# Recognition of a thioesterase surface by a helical minibinder

A tyrosine on a β-strand marked the middle of this site on a Pseudomonadota thioesterase, offering a ring for nonpolar contact and a hydroxyl for hydrogen bonding. A 63-residue minibinder was modelled against it and the surrounding strands and loops.

Target sequence: MTDLSIPSPHCDTLLVKPDWLDENGHMNVSFYSRAFDLGGEVFFRDCGIGWDYTREGFGTIFMTRCHFDFRRELMGGDPLLVTTRLIDWSPKLVHTYQALYHQDAGYFAASAEMLFIHVSFADRTSMEMSEQILARLEQIAAVHQMLPRPDNLGMQIEIRR

Starting binder sequence: GKFDDLLENVTGGNADWLVVAQHMIPKFTPEEKKELASELKELQKEPGDKFALQFEAVLKKLQ

Here is the predicted structure of the unmutated complex.
Amino acid sequence: MTDLSIPSPHCDTLLVKPDWLDENGHMNVSFYSRAFDLGGEVFFRDCGIGWDYTREGFGTIFMTRCHFDFRRELMGGDPLLVTTRLIDWSPKLVHTYQALYHQDAGYFAASAEMLFIHVSFADRTSMEMSEQILARLEQIAAVHQMLPRPDNLGMQIEIRR
Amino acid sequence: GKFDDLLENVTGGNADWLVVAQHMIPKFTPEEKKELASELKELQKEPGDKFALQFEAVLKKLQ
Repeated sequence: MTDLSIPSPHCDTLLVKPDWLDENGHMNVSFYSRAFDLGGEVFFRDCGIGWDYTREGFGTIFMTRCHFDFRRELMGGDPLLVTTRLIDWSPKLVHTYQALYHQDAGYFAASAEMLFIHVSFADRTSMEMSEQILARLEQIAAVHQMLPRPDNLGMQIEIRR
Repeated sequence: GKFDDLLENVTGGNADWLVVAQHMIPKFTPEEKKELASELKELQKEPGDKFALQFEAVLKKLQ
């Protein structure tokens, strides 16, 4: 019989740490990127290019572009939910969209659209990811592409008139 | 209402709402579960909606 699985993004949880706060007790905007980085590890680890991949000396992914959208404030100790989905990829590039929610209240707080390039440590240049990593990205993409695209994917920074 | 923020993700077509709901529900009281289930049933659409399976999954968790 058909097993009906519901497509879902990768996700992880964390708390707004005290040293992430500004003078007003709100999460400082610069630490949203750290929350996205920490919350995204579950995704990159599943792809085979997480922190262990880098620690073991194979290579790393460098962020080359990012677009953050900040909507709602967060406070110290707030429980956070980070979602991560694969938007697109090529042999050298990974394009992601992440969203950040207050886990208890359920509101959307911020998003991060990012582009990464794979770099080999041995050559210190961009390099294609392995066949194993590319095959896993393809599998993940098949699930994530079933999700409706985020409304703000690909938005330009501009004043709308 | 107390679920307005979660429900904005639903009505806005944000597919993440399922994952958000799944992480909120374990902390709900039985009363909160009943209230959310009522709200979702009012939002539920005809069979064939993009979120039909997600509504079923979440409603099952609220039982």

All structures were models, and every effect on binding described here came from a calculation on the interface rather than from a measurement.

The binder's second helix lay across target Leu81, Thr83 and the central Tyr101, while its first helix met target Arg72, Gly106 and Tyr107. Each variant was compared with the parent sequence, meaning the best design up to that point, and a mutation was carried forward only if it improved the prediction.

## Tyr101 and the neighboring loops

Binder Asn14, in the loop before the second helix, formed a hydrogen bond with target Tyr101. With Asn14Asp, predicted affinity decreased. The aspartate kept that bond and also rested against the tyrosine, so the contacts did not explain the decline. A new negative charge close to binder Asp16 may have been unfavorable.

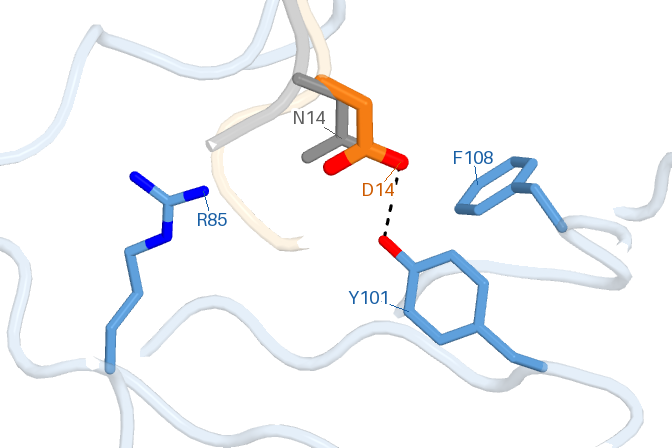
Asn14Asp, with the old side chain in gray, the new one in orange, and target Arg85, Tyr101 and Phe108 in blue. Here and below, any dashes link polar atoms that lie close in one sampled model; the text counts only contacts that most of the models share.

Asp5Tyr replaced a first-helix residue that formed a salt bridge with target Arg72 and leaned on Tyr107. Predicted affinity was essentially unchanged. The new ring lay against target Arg72, Gly106 and Tyr107, and binder Glu8 took over the salt bridge, while binder Met24 lost touch with target Asp104. Gains and losses apparently cancelled, and Asp5 stayed.

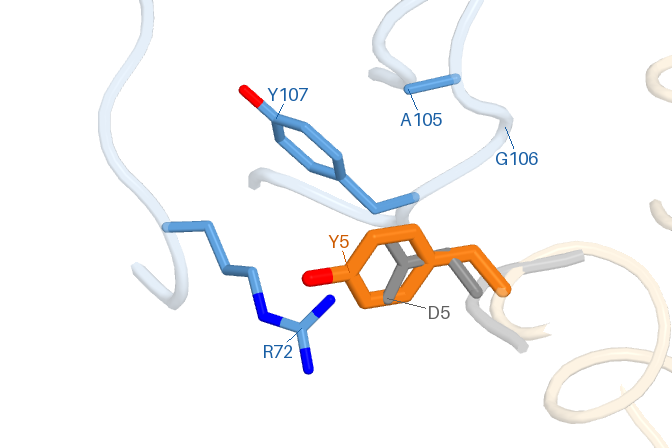
Asp5Tyr beside target Arg72, Ala105, Gly106 and Tyr107.

Met24, on the binder's second helix, stretched along the target loop residues Asp104, Ala105 and Gly106. The Met24Leu mutation was expected to hurt binding greatly. Leucine reached only Asp104, and the binder also lost the Asp16 salt bridge to target Arg85 and the Gln54 contact with target Ile6. A shorter, branched side chain probably could not follow the loop as flexible methionine did.

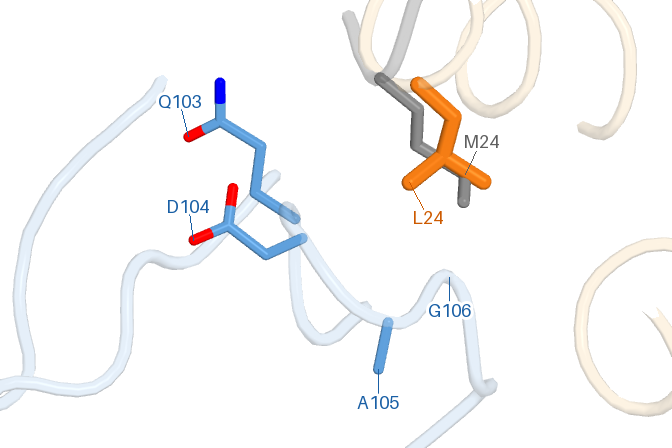
Met24Leu against the target loop from Gln103 to Gly106.

Leu6Ile altered a first-helix residue that only grazed target Ala105 and Gly106. Predicted affinity nevertheless decreased sharply. Isoleucine made no persistent contact with the target, a difference that seemed too small to account for the result. Its β-branched shape may have disturbed the helix or the binder's internal packing.

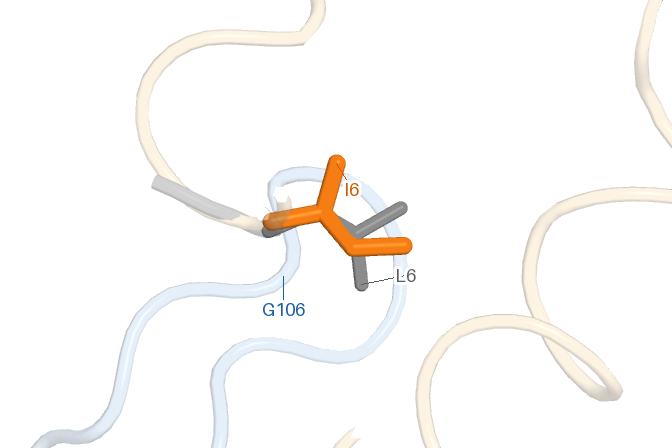
Leu6Ile shown with target Gly106.

In the second helix, His23Leu changed a side chain that rested on target Leu81 and Gln103. This mutation was expected to hurt binding. Leucine kept both neighbors, but binder Asp16 lost its salt bridge to target Arg85 and binder Met24 no longer met target Asp104. The flat, polar histidine ring may have helped to seat the helix as a whole.

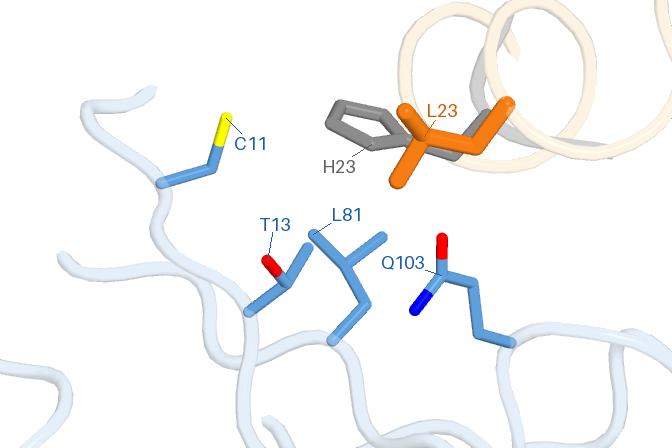
His23Leu with target Cys11, Thr13, Leu81 and Gln103.

Asp5Leu put an aliphatic side chain in place of the binder aspartate that engaged target Arg72 and Tyr107. Predicted affinity decreased. Leucine touched only Tyr107, and although binder Glu8 again paired with the arginine, binder Val19 lost contact with target Leu81. Aspartate and tyrosine had both reached Arg72 directly, which suggested that this contact mattered even when the side chain carried no charge.

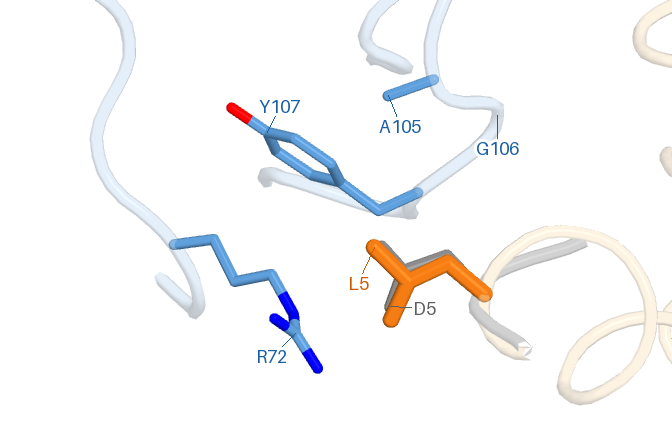
Asp5Leu near target Arg72, Ala105, Gly106 and Tyr107.

## The second helix over the strands and their margins

Binder Val20 nestled among target Leu81, Tyr101 and Gly106. When the Val20Tyr mutation was introduced, predicted affinity decreased steeply. The variant could not be placed reliably on the target, most likely because an aromatic ring was too large for the space that valine had occupied.

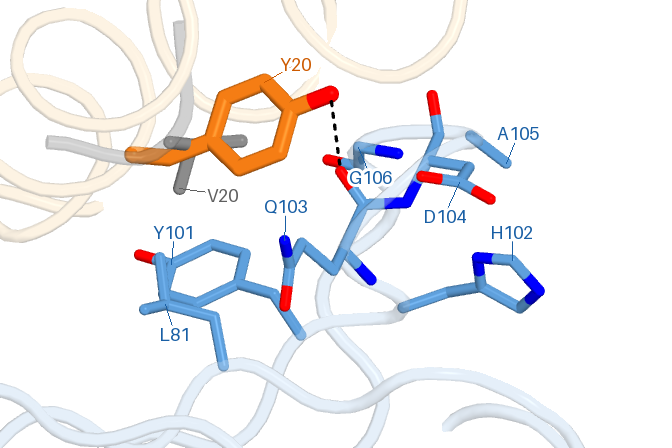
Val20Tyr with target Leu81 and the stretch from Tyr101 to Gly106.

Leu18Asn placed a small polar group where the binder's leucine had lain against Ile6, in the target's N-terminal loop. The expected effect on binding was neutral. Asparagine merely brushed target Ile6, Pro7 and Ser8. Binder Gln54 gained a hydrogen bond to the Pro7 backbone, while binder Ala15 parted from target Pro148 and binder Asp16 lost its salt bridge. The leucine contact thus appeared modest enough to be offset, and the parent sequence stood.

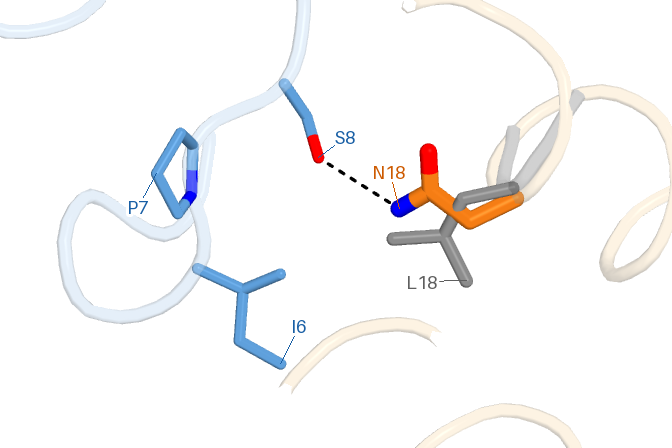
Leu18Asn alongside target Ile6, Pro7 and Ser8.

Val20Gln brought a longer, polar side chain to the binder position enclosed by target Leu81, Tyr101 and Gly106. It was expected to hurt binding. Glutamine still met Leu81 and Tyr101 and hydrogen-bonded to the Gly106 backbone, but binder Asn9 lost its own bond to that backbone. Other contacts shifted too, with gains at binder Asp5 and His23 and losses at Ala15 and Val19. As with tyrosine, the site seemed to prefer something compact and nonpolar.

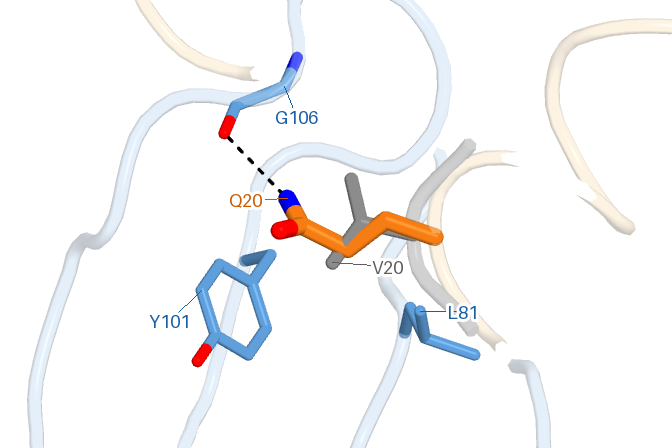
Val20Gln among target Leu81, Tyr101 and Gly106.

Near the start of the second helix, binder Asp16 sat against target Thr83 and Tyr101, hydrogen-bonded to both, and formed a salt bridge with Arg85. Asp16Tyr produced a large decrease in predicted affinity. No dependable bound arrangement emerged. A bulky, neutral ring presumably could neither fit there nor reproduce the carboxylate's polar network.

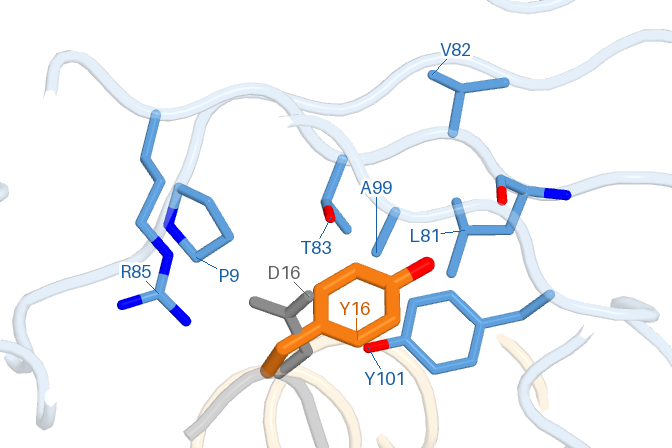
The Asp16Tyr variant laid onto the parent's pose, with target residues including Thr83, Arg85 and Tyr101.

Val19Gly removed a second-helix side chain that covered target Pro9, Cys11 and Leu81. The mutation was expected to hurt binding severely. Glycine made only glancing contact with Cys11 and Leu81. Some contacts formed elsewhere, but binder Asp16 lost its hydrogen bond to target Tyr101, and binder Gln54 left target Ile6. The likely costs were an unfilled hydrophobic patch and a less stable helix.

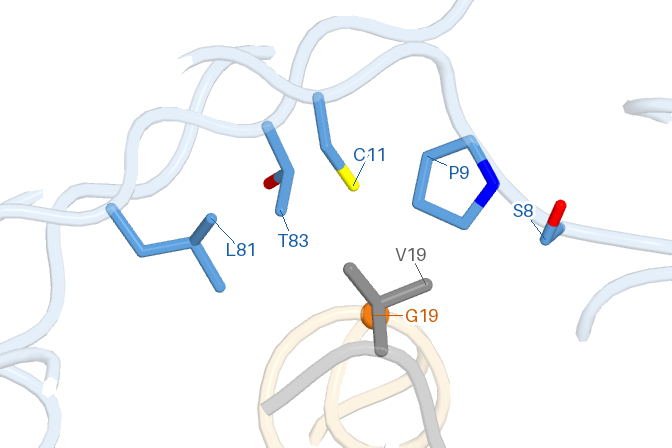
Val19Gly facing target Ser8, Pro9, Cys11, Leu81 and Thr83.

## The segment from Tyr101 to Gly106

Met24Ile put a β-branched residue at the binder position that spanned target Asp104, Ala105 and Gly106. Predicted affinity decreased markedly. Like leucine, isoleucine retained only Asp104. Binder Asn14 gained contact with the side of target Tyr101, but the salt bridge from binder Asp16 disappeared. Hydrophobic character apparently could not substitute for reach.

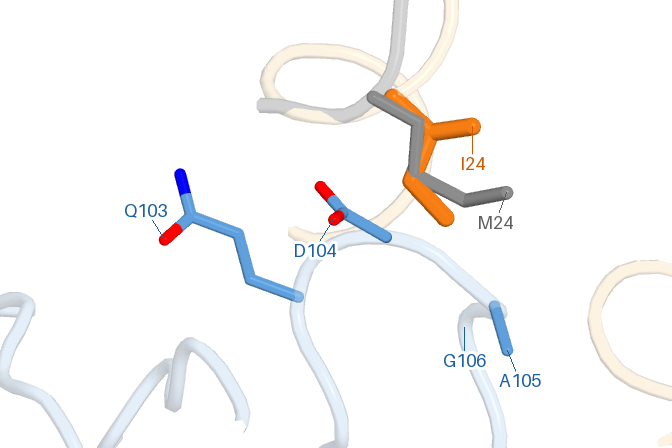
Met24Ile next to target Gln103, Asp104, Ala105 and Gly106.

Met24Lys exchanged the same loop-spanning methionine for a long, unbranched side chain with a positive charge. This too was expected to hurt binding greatly. The modelling gave no trustworthy placement for the binder, despite the possibility of a salt bridge with target Asp104. Length alone seemed insufficient, perhaps because laying a charged group against the loop would strip it of water.

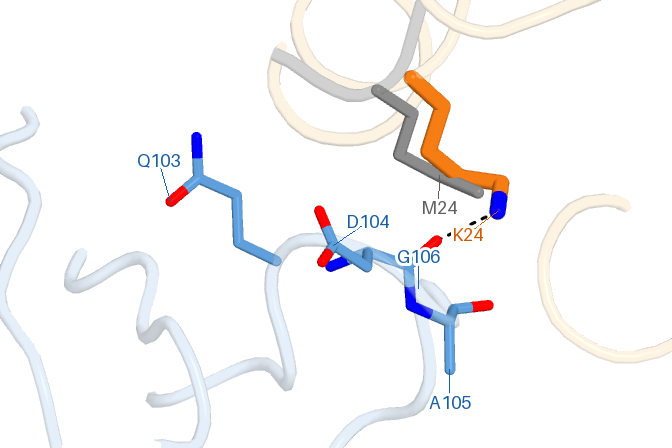
Met24Lys with target residues Gln103 through Gly106.

On the binder's first helix, Asn9 hydrogen-bonded to the backbone of target Gly106. With Asn9Leu, predicted affinity increased, and this variant became the parent sequence. Leucine gave up the hydrogen bond and settled against target Tyr101. Burying nonpolar surface on the tyrosine was probably worth more than a polar bond that had to compete with water.

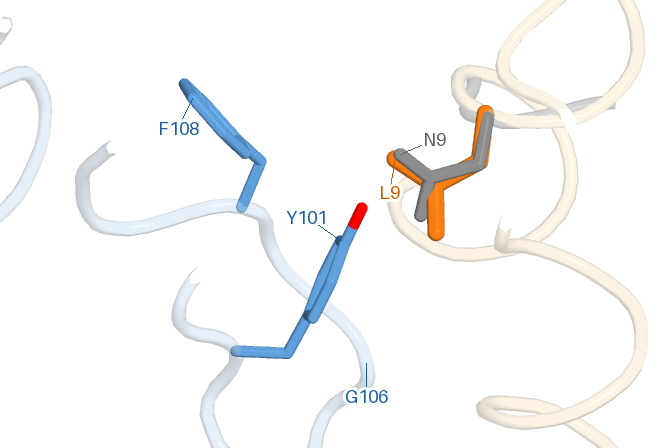
Asn9Leu beside target Tyr101, Gly106 and Phe108.

## The loops flanking the site

Gln54His, made in the parent sequence that now carried Leu9, changed a fourth-helix residue in contact with target Ile6. Predicted affinity held about level. Histidine rested on the same isoleucine and apparently offered nothing that glutamine had not, so the mutation was not kept.

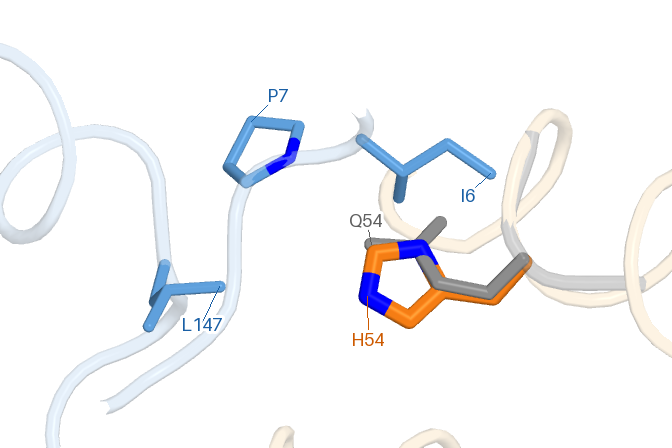
Gln54His with target Ile6, Pro7 and Leu147.

Met24Leu was also made in the Leu9 background, where the binder's methionine still lay along target Asp104, Ala105 and Gly106. Once more, predicted affinity decreased sharply. Leucine again touched only Asp104, but this time no contacts were lost elsewhere. That strengthened the inference that poor coverage of the loop was itself the main cost.

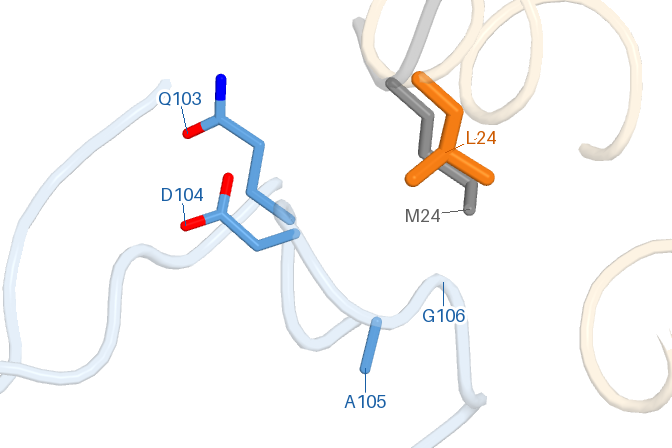
Met24Leu shown with target Gln103, Asp104, Ala105 and Gly106.

Leu18Tyr introduced an aromatic ring at the second-helix position where leucine touched target Ile6. The mutation was expected to help binding and was carried forward. Tyrosine preserved the Ile6 contact and extended to target Ser8. Since asparagine had been neutral here, the position seemed to be a tolerant edge, where a small residue cost little and a larger one could cover more of the loop.

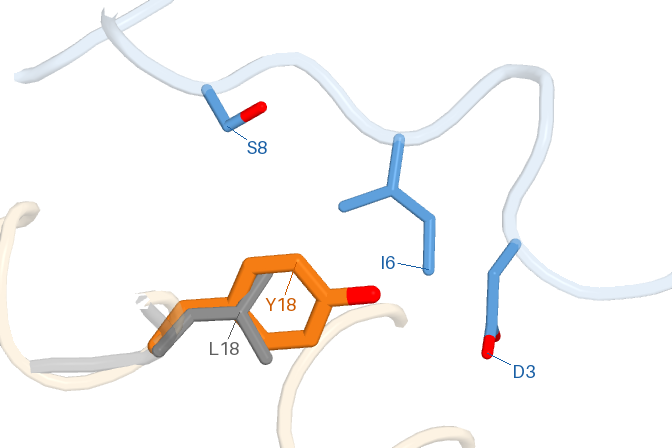
Leu18Tyr alongside target Asp3, Ile6 and Ser8.

## The interface as a whole

The best design combined Asn9Leu and Leu18Tyr. Its predicted affinity was far higher than that of the starting binder, and its interface was modelled with confidence.

Final binder sequence: GKFDDLLELVTGGNADWYVVAQHMIPKFTPEEKKELASELKELQKEPGDKFALQFEAVLKKLQ

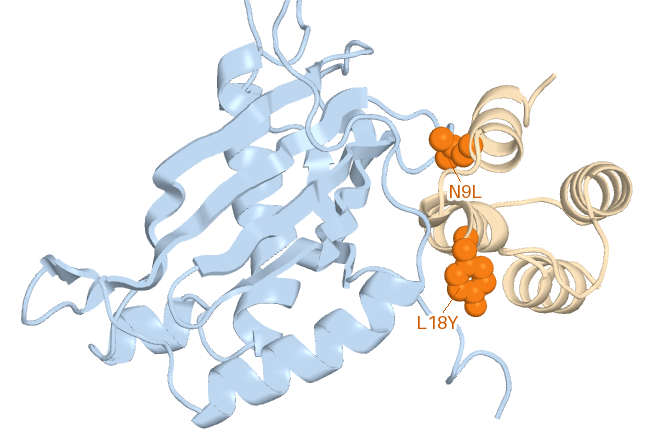
The final complex, with the target in pale blue, the binder in pale orange, and the side chains from Asn9Leu and Leu18Tyr as orange spheres.

The predictions favored an interface carried by the binder's second helix. At position 16 they preferred aspartate, whose hydrogen bonds to target Thr83 and Tyr101 persisted in the final model although its salt bridge did not. They favored compact, nonpolar valines at positions 19 and 20, the former on target Pro9 and the latter among Leu81, Tyr101 and Gly106. Histidine suited position 23, and position 24 called for the long, unbranched, uncharged side chain of methionine along the target loop.

Around that core, predicted binding benefited from leucine at binder position 9 against target Tyr101 and from tyrosine at position 18 along target Ile6 and Ser8. Binder position 5 did best with a side chain that reached target Arg72, while position 54 accepted either glutamine or histidine. The binder changes that the predictions disfavored were added bulk at 16 or 20, loss of the side chain at 19, branching or positive charge at 24, leucine at 5 or 23, isoleucine at 6, and aspartate at 14.